Scientist: The target is shikimate kinase from a PVC group bacterium, possibly a single domain of it: MSPCSLHIVTGGAGVGKSTFAKSLAVKHSAALLDSDTVTEPVVRAGLIGAGMSPEDRDSPDYKRLFRDAVYECLFQTAADNLSHVSVVIVGPFTRELTDPEWPQKLQTRFGIEPVIWYLTCDNEVRRQRIENRGNPRDQAKLIDWDQHVREAPVTKPAFQVNRIDTGS

The starting minibinder is: SIEGYMIEVSKPVLLVFFLPDGTVELDLWESADMPKPLRIPIVGVKSEKEILKGFRKFRKHLSKKDFKEMYRRLKRVAKRALKKF

Structure prediction before any mutation:
């Protein structure tokens, strides 16, 4: 009697979501559904078709066109698999963290109580991690780091979460 | 709720979980490819010394360099976390 579990790994860019989520998925023998990887070939093709940079992940146009669709792909994949495999979903979920009803919305949708993990670290640690990864998708953040920090305000989750400090 | 810490030095990753019942769980991945962590639960933790004593059991699983750096960071994390009560 080991029912499948749903884990949501959240936090800003560069906080170490992928590293923590991989460890969590190994620990729970879970499928790993990362917003940075699962839909990437489709998102790149769509951006190119729209005349946008295939590396754009931060513009208002990218977020308007792709953000909800990417999350929905992850949620639909999870819904198809939770009857027989645990799932770890990874994404910033910045808007959702401010919705006090989000945990209940997830429970209603999936039929199980989610385990939500909120990852944080200092902005300078985030910057260094982003720079060291060298991911082209992150270049806009590095070019204007002060603007990125202003546009990604301190998220205060509107519900109780499991907190992970990934740096000091 | 759980309060946790992720200490990543190079390949190895240490996860530190402060559980609501006063247990501290140490999970060591020597690399991301391991099928499961080395896990040490420490029940009834009252001081960082107990956490560090538990961590020293991982000595043989880490290079000397990685062990020293991870120990230094764990000591700092443990002091900070235990002050939050």
């Amino acid at each position: 009697m080991s029912p499948c579990s749903l884990h949501i790994v959240t936090g800003g860019a560069g906080v170490g979501k992928s590293t923590f989520a991989k460890s969590l998925a190994v620990k729970h023998s879970a499928a790993l559904l990362d917003s940075d990887t699962v839909t990437e070939p489709v998102v790149r093709a769509g951006l190119i078709g729209a005349g946008m940079s295939p590396e754009d992940r931060d513009s208002p146009d990218y977020k308007r066109l792709f953000r909800d669709a990417v999350y929905e792909c992850l949620f639909q994949t999870a819904a198809d698999n939770l009857s027989h495999v645990s799932v770890v979903i990874v994404g910033p979920f910045t808007r959702e963290l401010t919705d006090p009803e989000w945990p209940q919305k997830l429970q209603t949708r999936f039929g199980i109580e989610p385990v939500i993990w909120y990852l944080t670290c200092d902005n300078e640690v985030r910057r260094q991690r982003i720079e060291n990864r060298g991911n082209p998708r992150d270049q806009a953040k590095l070019i204007d780091w002060d603007q990125h920090v202003r546009e990604a305000p301190v998220t205060k989750p509107a519900f109780q979460v499991n907190r992970i400090d990934t740096g000091s | 709720s759980i309060e946790g810490y992720m200490i990543e030095v190079s390949k190895p990753v240490l996860l530190v979980f402060f559980l609501p019942d006063g247990t501290v769980e140490l999970d060591l991945w020597e690399s991301a490819d391991m099928p499961k962590p080395l896990r040490i639960p420490i029940v009834g933790v009252k001081s960082e010394k107990e956490i560090l004593k538990g961590f020293r059991k991982f000595r043989k699983h880490l290079s000397k360099k990685d062990f020293k750096e991870m120990y230094r960071r764990l000591k700092r994390v443990a002091k900070r976390a235990l002050k939050k009560f």

Colleague: All structures and binding effects here are computed estimates, with no experimental test behind them.

Scientist: What happens on changing the binder's phenylalanine 17 to tyrosine and serine 31 to glutamate?

Colleague: Phe17, in the second strand, rests against target Phe20, Trp117 and Ile164, while loop residue Ser31 has no lasting contact. Computed binding goes up, making this variant the running best. Tyr17 keeps the same hydrophobic partners and Glu31 stays free, so the contacts do not explain the gain.

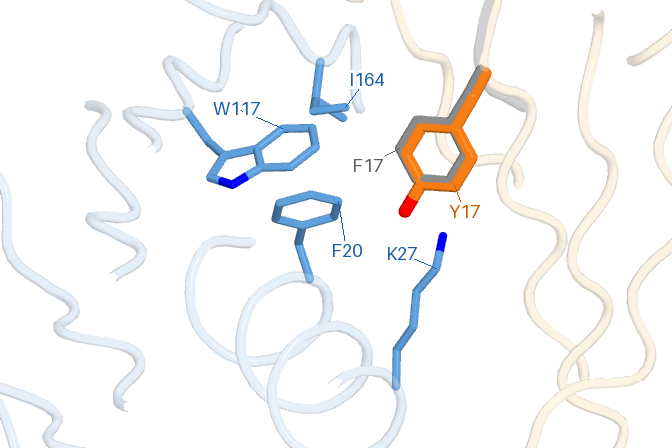
Phenylalanine 17 to tyrosine beside target Phe20, Trp117 and Ile164, with the old side chain gray, the new one orange and target residues blue. These views use one predicted model apiece and draw its polar contacts as dashes; a bond that most other predictions lack is treated as absent in the text.

Scientist: What about glycine 4 to isoleucine, methionine 6 to glutamate and tyrosine 17 to isoleucine?

Colleague: In the binder's first strand, Gly4 forms backbone hydrogen bonds with target Arg163 and Asp165. Met6 also pairs with Asp165 and lies against target Thr19, Phe20 and Thr166, while Tyr17 covers the hydrophobic patch. The calculation strongly disfavors the variant and finds no reliable pose. Crowding the paired strands, burying a charge or losing the ring could each contribute.

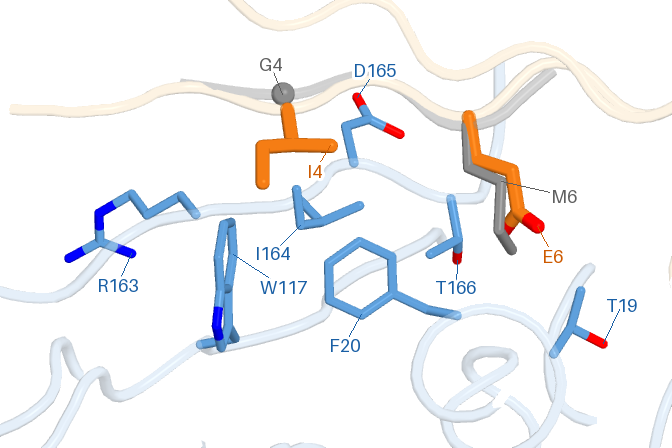
Methionine 6 to glutamate and glycine 4 to isoleucine, overlaid on the earlier pose near target Phe20, Arg163 and Asp165.

Scientist: And glycine 4 to leucine, methionine 6 to leucine and glutamate 8 to aspartate?

Colleague: Gly4 and Met6 make that strand pairing, and Glu8 grazes target Thr19. Computed binding drops sharply, with no dependable placement. Leucine keeps position 6 hydrophobic, so shape there or bulk at position 4 may be the trouble.

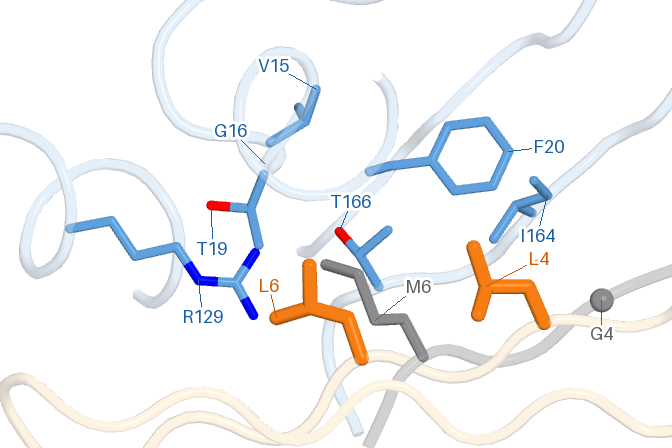
Methionine 6 to leucine and glycine 4 to leucine near target Thr19, Phe20 and Ile164.

Scientist: How does serine 1 to glycine with proline 35 to alanine fare?

Colleague: Both sit in loops, Ser1 against target Gln160 and Pro35 just reaching target Val26. The pair is predicted to be harmless, but no better, and is not kept. Gly1 brushes target Gln160, Val161 and Asn162, and Ala35 still skims Val26, suggesting these side chains contribute little here.

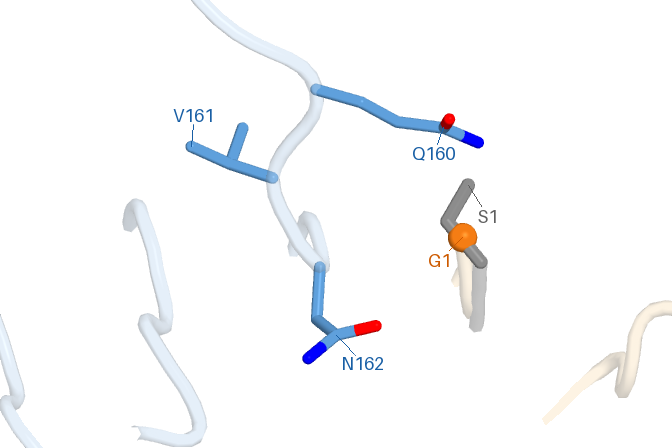
Serine 1 to glycine beside target Gln160, Val161 and Asn162.

Scientist: What of tyrosine 5 to asparagine and arginine 76 to glutamine?

Colleague: Tyr5, in the first strand, leans on target Asp165, and Arg76, in the second helix, lightly meets target Ser168. By the model, this variant is far less likely to bind, and its pose is uncertain. Asparagine suits strands less well than tyrosine, which might weaken the pairing, though neither substitution is isolated.

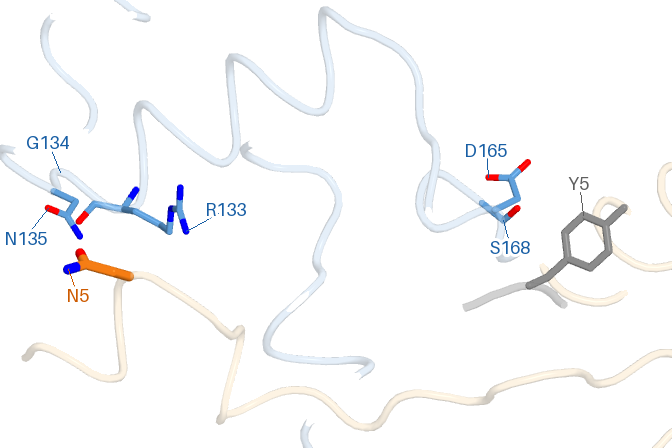
Tyrosine 5 to asparagine, overlaid on the earlier pose near target Asp165 and Ser168.

Scientist: Suppose the substitutions are glycine 4 to methionine, leucine 15 to lysine and aspartate 27 to asparagine?

Colleague: Gly4 pairs with the target strand, second-strand Leu15 contacts target Phe20, and third-strand Asp27 forms a salt bridge with target Lys27. The combination is predicted to be very harmful, and no trustworthy complex emerges. Added bulk, a charge beside the hydrophobic patch and a lost ion pair are all plausible causes.

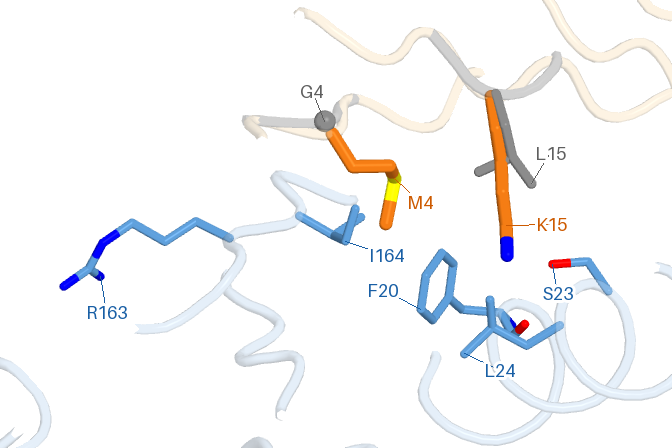
Glycine 4 to methionine and leucine 15 to lysine, overlaid on the earlier pose near target Phe20, Leu24 and Ile164.

Scientist: What comes of serine 1 to glycine, leucine 15 to methionine and arginine 80 to methionine?

Colleague: Ser1 meets target Gln160 and Leu15 meets target Phe20. Arg80, in the second helix, makes a salt bridge with target Asp165 and a hydrogen bond to Ser168. Computed binding goes down. Met15 reaches both Phe20 and target Ile164, but Gly1 and Met80 make only faint contacts. Losing arginine's polar bonds is a likely cost.

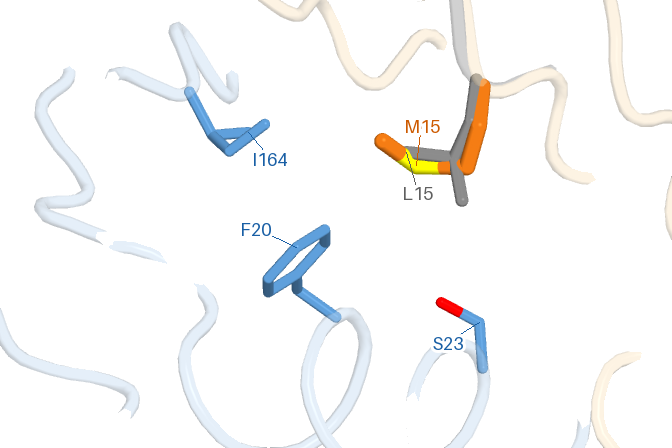
Leucine 15 to methionine beside target Phe20, Ser23 and Ile164.

Scientist: And threonine 23 to serine with proline 35 to alanine?

Colleague: Thr23, in the third strand, has no stable partner, and Pro35 skims target Val26. The calculation favors this variant, which becomes the running best. The binder's Ser23 and Ala35 behave like their predecessors, leaving the improvement unexplained by contacts.

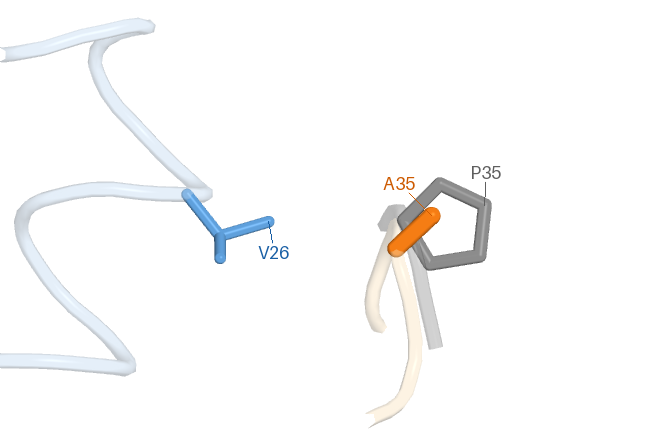
Proline 35 to alanine beside target Val26.

Scientist: How about serine 1 to glycine with lysine 46 to tyrosine?

Colleague: Ser1 here touches and hydrogen-bonds to target Gln160, while loop residue Lys46 has no regular contact. The model makes this variant less likely to bind. Gly1 only brushes the target, Tyr46 finds no partner, and binder Arg80 loses its bond to target Ser168. The lost bonds may matter, but Gly1 is tolerated in an earlier variant, so blame is uncertain.

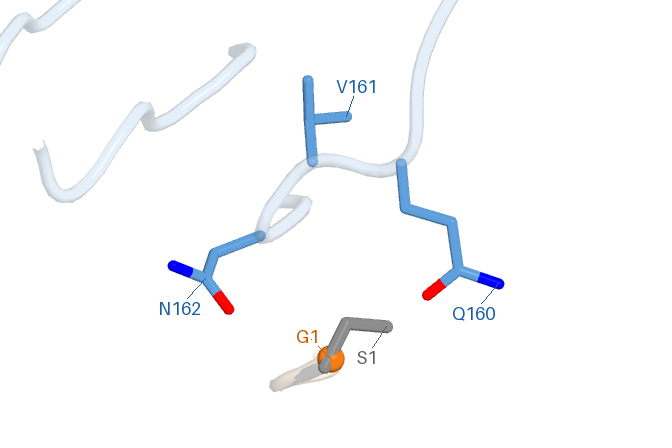
Serine 1 to glycine near target Gln160, Val161 and Asn162.

Scientist: What do glutamate 25 to tyrosine and aspartate 33 to glutamine do?

Colleague: Glu25, in the third strand, forms a salt bridge with target Lys27, and loop residue Asp33 has no steady partner. They are predicted to be harmful together. Tyr25 loses that contact and binder Asp27 also loses its bridge to Lys27. Gln33 grazes target Lys22 and binder Glu3 now meets target Arg163, apparently too little to offset the lost charge pairing.

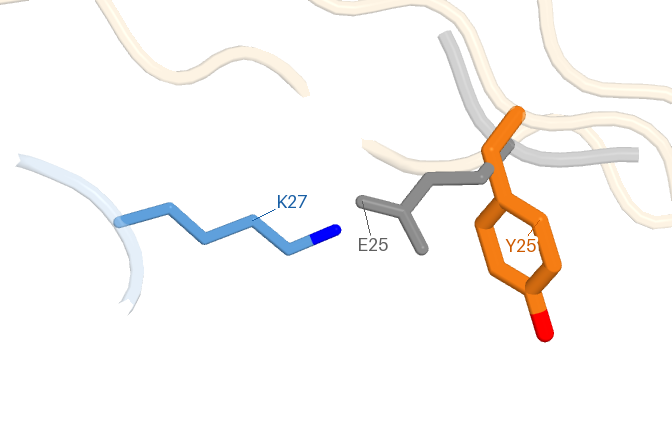
Glutamate 25 to tyrosine near target Lys27.

Scientist: And serine 1 to glutamine with arginine 39 to glutamate?

Colleague: Ser1 bonds to target Gln160, and Arg39, in the fourth strand, sits near the likewise positive target Lys27. Computed binding is about level, so the running best stands. Gln1 lies against target Gln160 and Val161 without the hydrogen bond, and Glu39 scarcely reaches Lys27. The repulsion may be minor, or the effects may cancel.

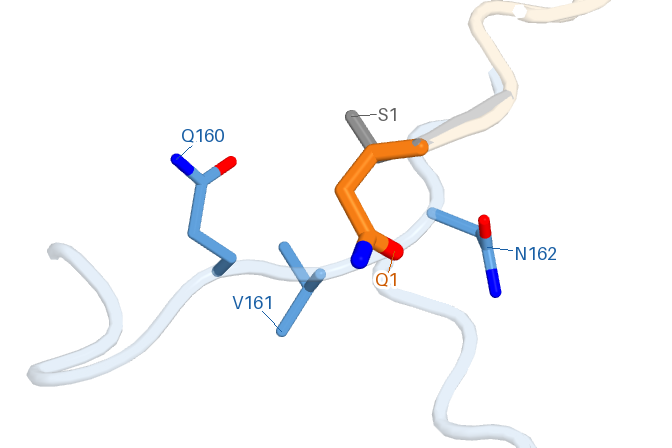
Serine 1 to glutamine beside target Gln160, Val161 and Asn162.

Scientist: What follows from tyrosine 5 to glutamine and tyrosine 17 to valine?

Colleague: Tyr5 rests on target Asp165, and Tyr17 on target Phe20, Trp117 and Ile164. This variant is heavily disfavored by the calculation, which cannot place it reliably. One or both rings probably supply a broad surface that the replacements lack.

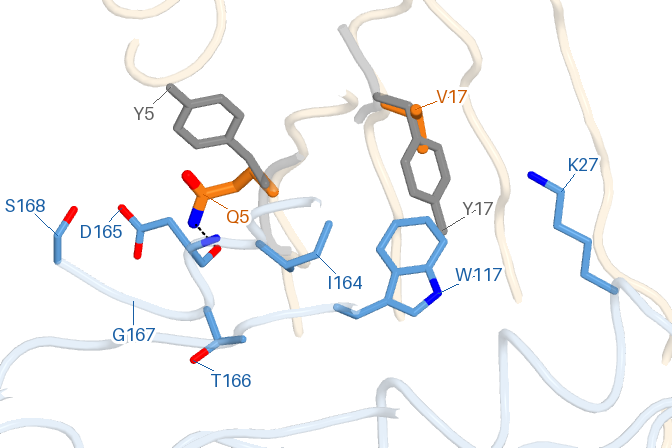
Tyrosine 5 to glutamine and tyrosine 17 to valine near target Trp117, Ile164 and Asp165.

Scientist: What about glycine 4 to glutamine with arginine 76 to lysine?

Colleague: Gly4 pairs with target Arg163 and Asp165, and Arg76 brushes target Ser168. Computed binding falls steeply, with no credible pose. Since lysine preserves the charge at a marginal contact, the likelier cause is a lack of room for a side chain at position 4.

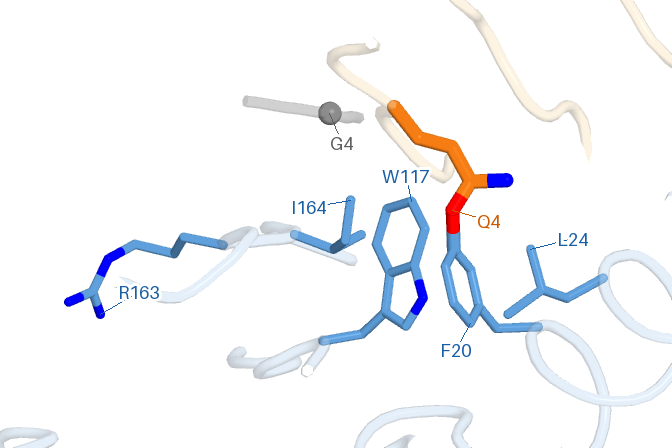
Glycine 4 to glutamine near target Phe20, Trp117, Arg163 and Ile164.

Scientist: How do proline 12 to phenylalanine, aspartate 27 to glutamate and alanine 32 to proline fare?

Colleague: Pro12, in the second strand, and Ala32, in a loop, lack lasting contacts, while Asp27 pairs with target Lys27. The set is predicted to be helpful and becomes the running best. Glu27 keeps the salt bridge, the Pro32 backbone hydrogen-bonds to target Lys22, and Phe12 stays free. Binder Met6 and Val13 gain contacts with target Gly16 and Thr19, respectively. A stiffer loop or longer acidic side chain might improve the fit, but no single substitution can take credit.

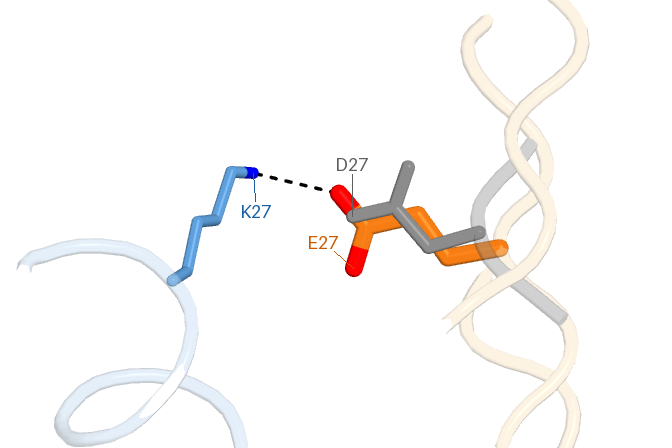
Aspartate 27 to glutamate beside target Lys27.

Scientist: And serine 10 to glycine with proline 32 to glutamate?

Colleague: Loop residue Ser10 has no steady partner, and Pro32 bonds to target Lys22. By the model, the variant is about as likely to bind, and it is not kept. Neither new residue holds a target contact, suggesting the Lys22 bond is dispensable.

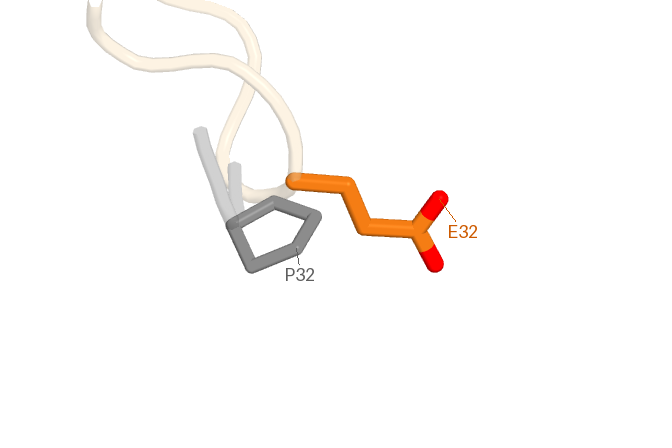
Proline 32 to glutamate, with no target residue near enough to draw.

Scientist: What of aspartate 33 to serine, arginine 73 to tryptophan and arginine 76 to glutamate?

Colleague: Asp33 grazes target Lys22, and both arginines, in the second helix, now hydrogen-bond to the backbone of target Ser168. Computed binding hardly moves, and the running best stays. Ser33 still skims Lys22, while Trp73 and Glu76 disengage, so those bonds seem to add little.

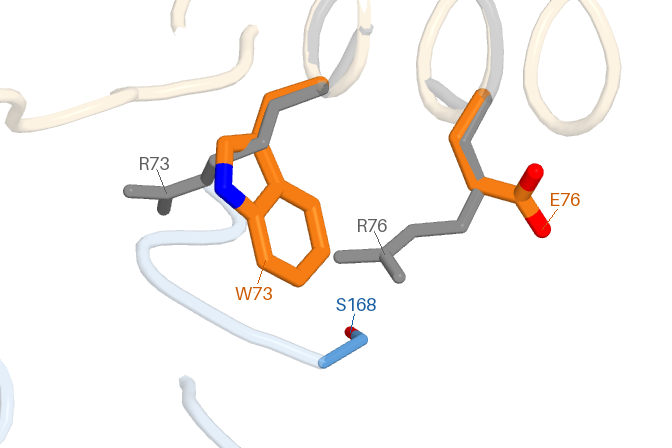
Arginine 73 to tryptophan and arginine 76 to glutamate near target Ser168.

Scientist: Which design is best overall?

Colleague: The calculation favors this one far above the start: SIEGYMIEVSKFVLLVYFLPDGSVELELWEEPDMAKPLRIPIVGVKSEKEILKGFRKFRKHLSKKDFKEMYRRLKRVAKRALKKF

It carries Phe12, Tyr17, Ser23, Glu27, Glu31, Pro32 and Ala35.

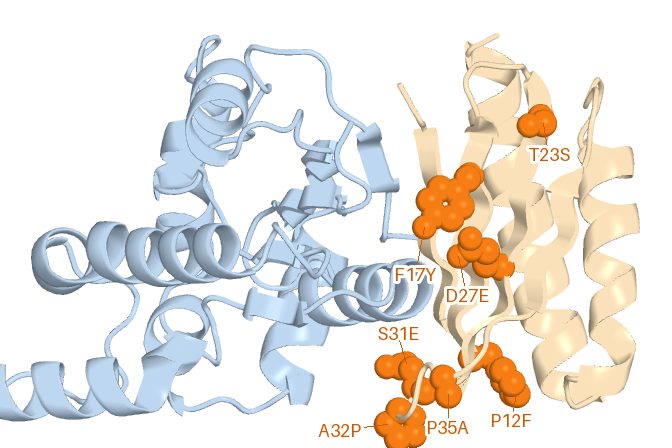
The final complex, with the target pale blue, the binder pale orange and side chains differing from the start as orange spheres.

Scientist: What does this target want from a binder?

Colleague: The predictions favor a strand paired with the backbone of target Arg163 and Asp165, carrying glycine at 4, an aromatic ring at 5 and methionine at 6. They also favor a hydrophobic residue at 15 and an aromatic one at 17 for the target's Phe20, Trp117 and Ile164 patch. Around that core, they prefer acidic residues at 25 and 27 facing target Lys27, and arginine at 80 facing target Asp165. Binder positions 32, 39, 73 and 76 look more forgiving.

Because the substitutions come in groups, these preferences are inferences. The predictions argue against any side chain larger than glycine's at 4, removing the rings at 5 and 17, placing charges at 6 or 15, and giving up the salt bridges to target Lys27 and Asp165.